Side-chain replacements in a nanobody directed at a LytTR family domain

The starting design was a 118-residue nanobody (VHH), modelled with its three CDRs and part of its framework against a largely strand-built face of a LytTR family DNA-binding domain-containing protein from Imperialibacter. All structures and outcomes here were computed by a predictive model rather than measured, and real binding may differ. Numbering is sequential along each chain, not by an antibody scheme.

Target sequence: MDNFIFVKTGKSFVKIDSNDLVVIKGLGNYVQLQTTDCQKHTVYKSLKGVIEKLPDDFMRVHNSYIVNIRHIDKVEDNHVFIAGEKISVSSNYRQCLLERIEQHQL

Starting nanobody: QVQLVESGGGLVQAGGSLRLSCAASGSISSLIPMGWYRQAPGKERELVAAIILENGATYYADSVKGRFTISRDNAKNTVYLQMNSLKPEDTAVYYCAAYDEETGEPYWGQGTQVTVSS

This is the structural model for those sequences.
Amino acid sequence: MDNFIFVKTGKSFVKIDSNDLVVIKGLGNYVQLQTTDCQKHTVYKSLKGVIEKLPDDFMRVHNSYIVNIRHIDKVEDNHVFIAGEKISVSSNYRQCLLERIEQHQL
Amino acid sequence: QVQLVESGGGLVQAGGSLRLSCAASGSISSLIPMGWYRQAPGKERELVAAIILENGATYYADSVKGRFTISRDNAKNTVYLQMNSLKPEDTAVYYCAAYDEETGEPYWGQGTQVTVSS
């Protein structure tokens, strides 16, 4: 389980604890990482390339979105509510998301 | 709506230099990455250089490292590609691209031809 990553920001490398990553949004050949402190980091990576370096807590829910399941507030009507955002779950990802929710269901 | 306007392309001798410009206009407050792509005949469009507008981080294709430099002006609405030591292999249509943070959709310029002769 990778607990942290580094992202390049200008002349610096910023360390980010994976538990602090909330939402990852695809922007063409780039991804935007949103953290718990409401900061955003844009890097030249694909969503596939990023999720391979992250723990199993990260799930793809849309062609353009990866979410950290530890930060999901609720799932309703095929939407994930996370960090004040409402993200539509594409049909391709619905079964995997439901199976994951059932694993943690009381 | 965002518009991207490229300029600076043309014909140049091998070893020469060109500077491409890309000016963004319209609703530009949500643009984050801007960059240059190129497409040579018979090849796929490839990234040449990119700059992350929020922090100035830059990325280059291996084939242009050390020869090309991407930069922006202080207004953050224009990016440049300084192309030095040009080779015939650099001949391509060069496109400016930007991505909208809110929609995730790309905006493309019309492209500018760069031709490097021996």

Target Y30 lay against nanobody P33 (CDR1), A50 and I52 (CDR2), and Y99 (CDR3). Nanobody I32 and I52 rested on target T42, L47 and Y59 on target Y44, and N55 on target T9, while framework Y37 hydrogen-bonded to target N29. In CDR3, Y99 also covered target L27 and G28, the backbones of E101 and E102 hydrogen-bonded to target K25, and E101 met target Q32 and formed a salt bridge with target K40. Each step altered the nanobody and was compared with the working design, the best one up to that point.

The first step combined I52Q and Y99N and scored below the starting design. The model could no longer place the nanobody reliably. Both replacements put polar amides where larger nonpolar surfaces had met target Y30, but their effects could not be separated.

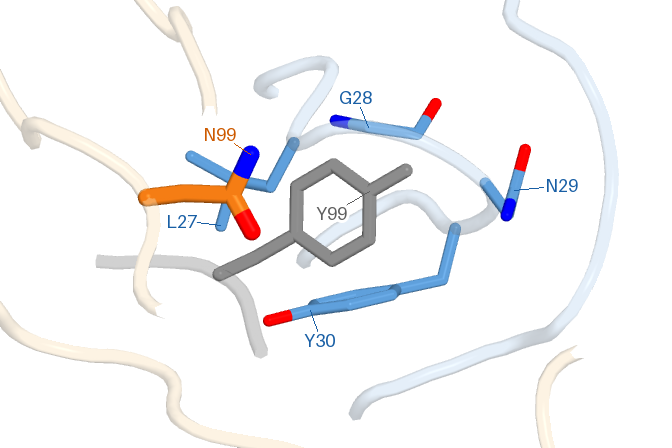
Y99N beside target L27, G28, N29 and Y30, with the old side chain in gray, the new one in orange and target residues in blue. Dashes in these pictures mark polar contacts in a single prediction; the text follows the consensus of the predictions, so the two can differ.

Y99A alone also scored below the starting design. The ring that had spanned target L27, G28 and Y30 was cut back to a methyl group, and the docking became uncertain, suggesting that this patch needed a broad side chain over it.

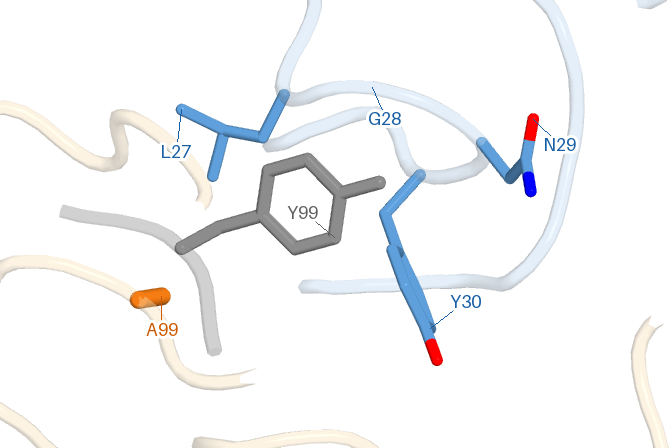
Y99A near target L27, G28, N29 and Y30, with the variant laid onto the earlier design's pose.

With P33G in CDR1, the nanobody scored above the starting design, and this variant became the working design. Glycine only grazed target Y30, where proline had rested against it. However, nanobody I32 now reached target L27 and Y30, and the M34 backbone hydrogen-bonded to Y30, although A50 lost Y30 and Y99 lost L27. Removing the rigid proline ring may have let the loop settle more favorably around the target tyrosine.

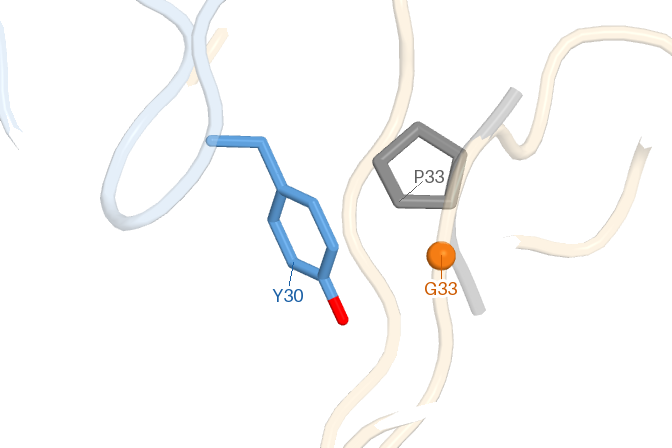
P33G next to target Y30.

A50V in CDR2 scored far above the working design and was kept. Alanine had by then touched only target Y44, whereas valine reached both Y30 and Y44, probably filling space between the aromatic rings with its added methyl groups. Nanobody Y99 gave up its contacts with target N29, regained L27 and hydrogen-bonded to the G28 backbone. The hydrogen bond from nanobody M34 was lost.

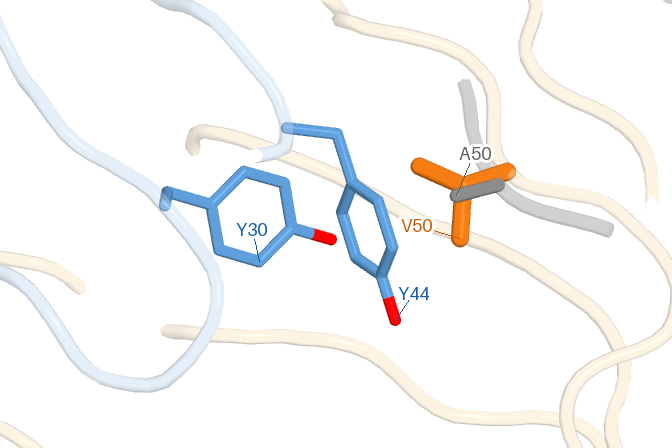
A50V with target Y30 and Y44.

Next came P106Q in CDR3, which scored above the working design and was carried forward. Proline had made no persistent contact with the target, and glutamine only brushed target N29. So slight a contact did not readily explain the gain, and a change in loop shape was one possibility.

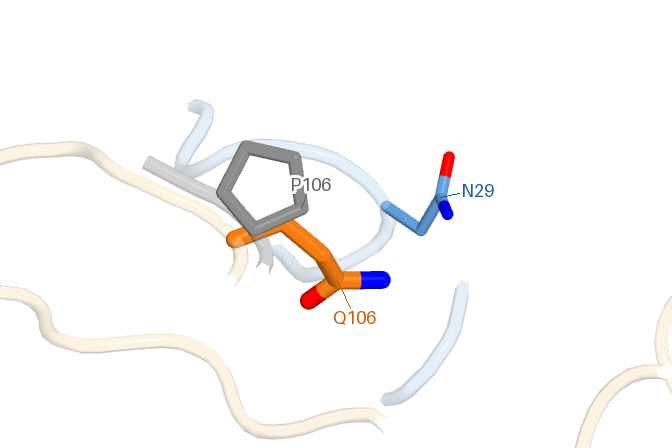
P106Q near target N29.

Y99N, now tested alone, scored below the working design. Asparagine still touched target Y30 but lost L27, G28 and the hydrogen bond to the G28 backbone. New contacts from nanobody I32 to target T42, and from E101 to target L27 and Q32, did not make up the difference. The short amide apparently lacked the reach and flat surface of tyrosine.

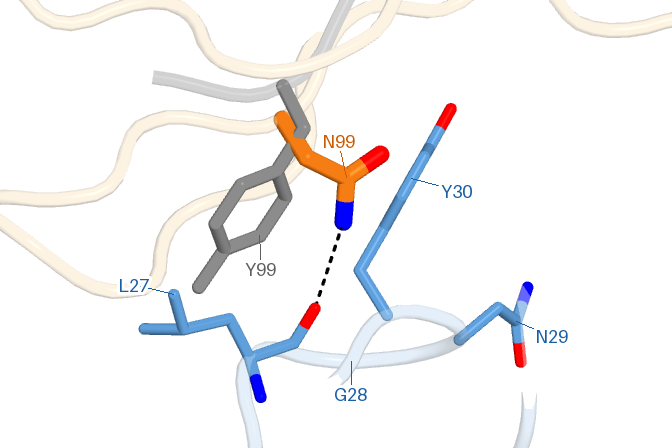
Y99N with target L27, G28, N29 and Y30.

The Q106S variant scored far below the working design. Serine lost the glancing contact with target N29 and made no lasting one in its place. That small difference left the size of the drop unexplained.

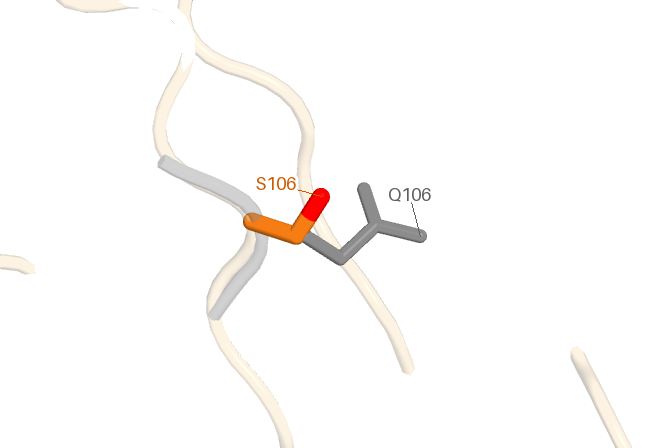
Q106S, with the old binder laid onto the new pose and no target residue close enough to be drawn.

Together, E54R in CDR2 and Y99S scored far below the working design, and no dependable arrangement of the complex emerged. Nanobody E54 had hydrogen-bonded to target T42, including its backbone, and arginine reversed the charge there. Serine removed the ring over target L27, G28 and Y30. The result agreed with the earlier replacements of Y99, but the share due to arginine was unknown.

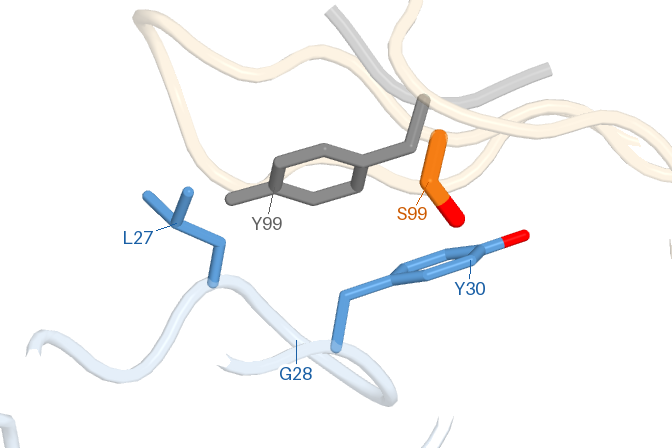
Y99S with target L27, G28 and Y30.

Restoring proline with G33P gave a design that scored far below the working design. Where glycine had lightly touched target Y30, proline left the whole placement in doubt. The starting design had accommodated this residue, so its ring or constrained backbone may have conflicted with the replacements adopted since.

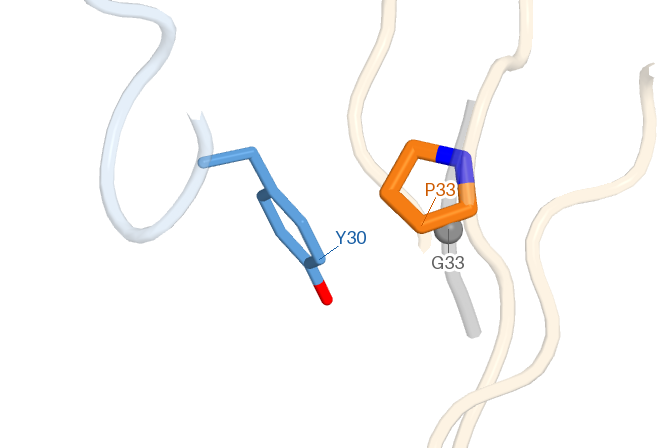
G33P beside target Y30.

At the same position, G33V scored below the working design. Valine made fuller contact with target Y30, but nanobody I32 lost target L27 and Y30, and Y37 lost a hydrogen bond to target Y44. As with proline, a side chain here seemed to keep the neighboring I32 from its better position.

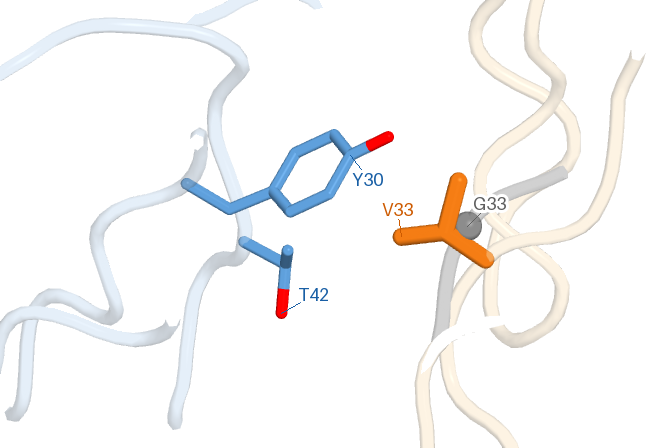
G33V with target Y30 and T42.

The CDR2 pair I52W and E54S scored far below the working design, with no trustworthy docking. Tryptophan may have been too bulky for the place isoleucine held against target Y30 and T42, while serine removed the carboxylate that had bonded to T42. This step alone could not apportion the loss.

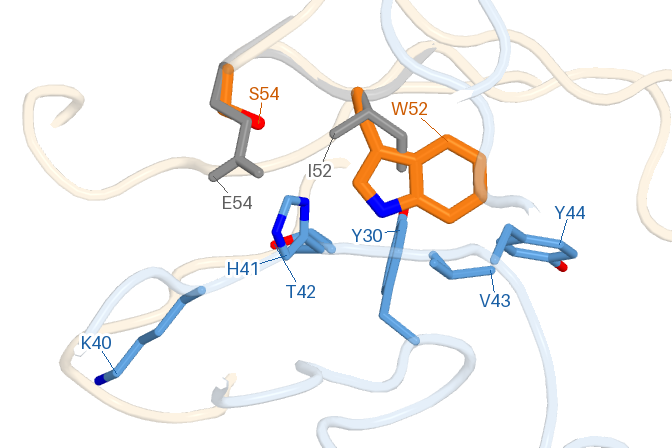
I52W and E54S near target Y30, K40, H41, T42, V43 and Y44, with the variant laid onto the earlier design's pose.

When E54S was paired with G104E in CDR3, the variant scored above the working design, and both replacements were kept. Serine retained only a faint contact with target T42, which nanobody I32 now also reached. Glycine 104 had made no consistent contact, but glutamate formed a salt bridge with target K25 and lay against L27. Neither replacement could be credited alone. Still, the hydrogen bonds of E54 were evidently dispensable here, which pointed to tryptophan as the likelier problem in the preceding step.

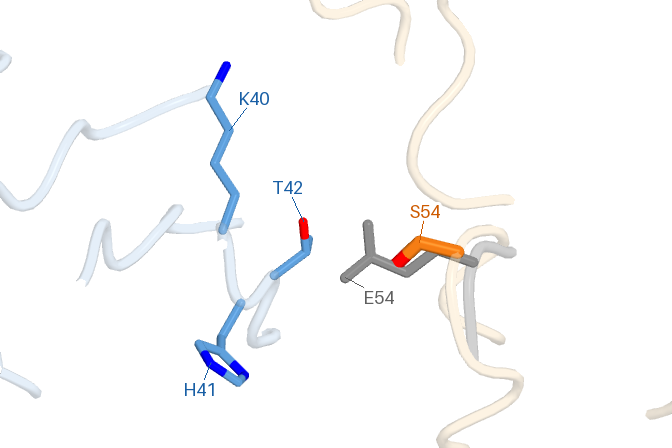
E54S beside target K40, H41 and T42.

N55Y in CDR2 scored below the working design. Tyrosine preserved asparagine's contact with target T9 and its main-chain hydrogen bond with G10, and added a hydrogen bond to target H41. The contacts therefore did not account for the decline, and the extra bond brought no net benefit.

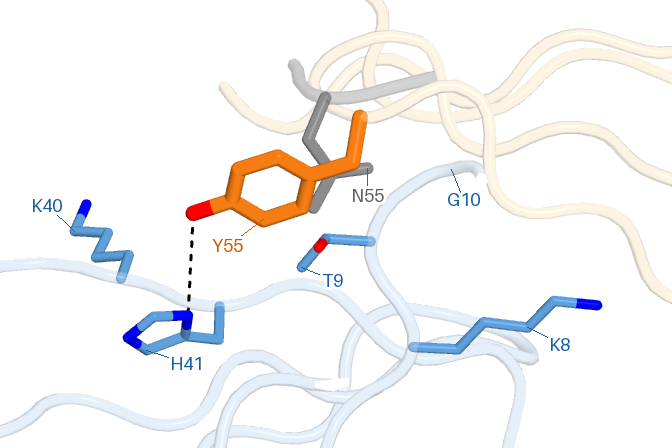
N55Y among target K8, T9, G10, K40 and H41.

E104L scored about level with the working design and was not adopted. Leucine lost the salt bridge to target K25 and only skimmed L27, and nanobody I32 lost target T42. The salt bridge thus appeared inessential, perhaps because surface charges are also well satisfied by water.

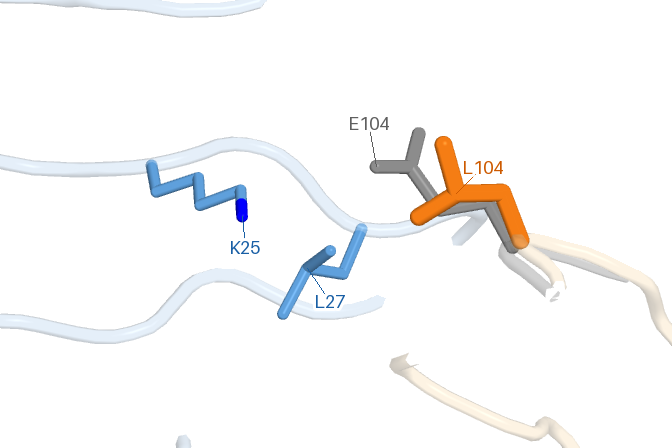
E104L with target K25 and L27.

The replacement I52E scored far below the working design, and the model found no convincing placement. Isoleucine had supplied a nonpolar surface to target Y30 and T42. A carboxylate there would probably have been costly to shield from water.

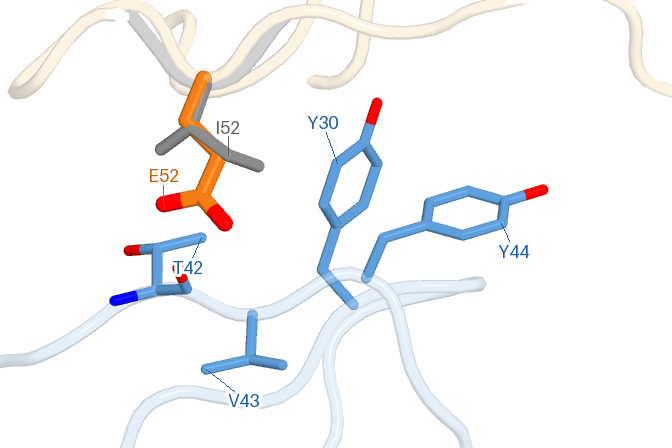
I52E near target Y30, T42, V43 and Y44, with the variant laid onto the earlier design's pose.

I52Q likewise scored far below the working design and left the docking unresolved. Because glutamine is neutral, charge alone could not explain the sensitivity of this position. Taken with the glutamate and tryptophan variants, the result suggested that target Y30 and T42 called for a compact, hydrophobic partner.

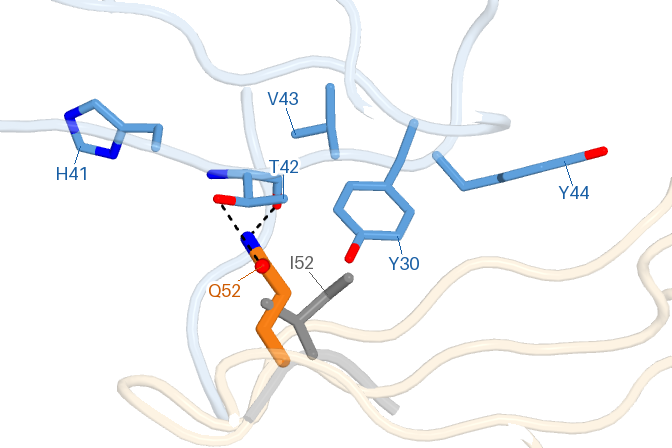
I52Q with target Y30, H41, T42, V43 and Y44.

The best design overall carried P33G, A50V, E54S, G104E and P106Q. It scored far above the starting design, and its interface was predicted with confidence.

Final nanobody: QVQLVESGGGLVQAGGSLRLSCAASGSISSLIGMGWYRQAPGKERELVAVIILSNGATYYADSVKGRFTISRDNAKNTVYLQMNSLKPEDTAVYYCAAYDEETEEQYWGQGTQVTVSS

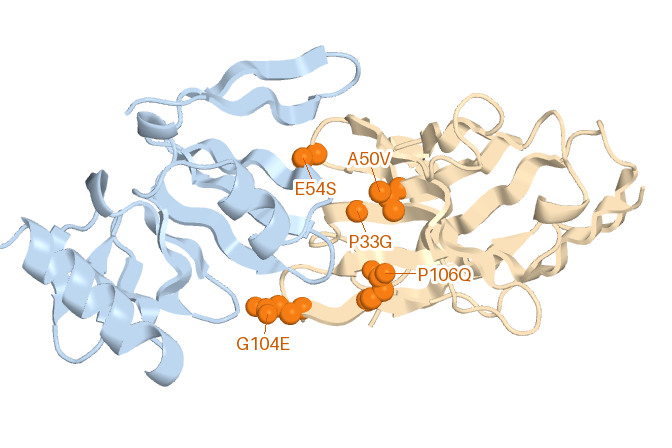
The final complex, with the target in pale blue, the nanobody in pale orange and side chains that differ from the start as orange spheres.

Overall, the predictions favored close, largely nonpolar coverage of target L27, Y30, T42 and Y44. On the nanobody, this meant isoleucine at 52 against Y30 and T42, tyrosine at 99 across L27, G28 and Y30, and glycine at 33, which seemed to leave room for I32. Valine at 50 was strongly preferred to alanine and, in the final model, joined L47 and Y59 on target Y44. Around this core, nanobody Y37 hydrogen-bonded to target N29 and Y44, E101 bonded to target Q32, and N55, A57, T58 and Y59 lined target K8 to G10.

At the edges, the predictions favored glutamine at nanobody position 106 over proline or serine, for unclear reasons, accepted serine at 54 alongside glutamate at 104, and rated leucine at 104 similarly. They argued against polar or charged residues, and probably very bulky ones, at 52, small residues at 99, proline or valine at 33, and tyrosine at 55.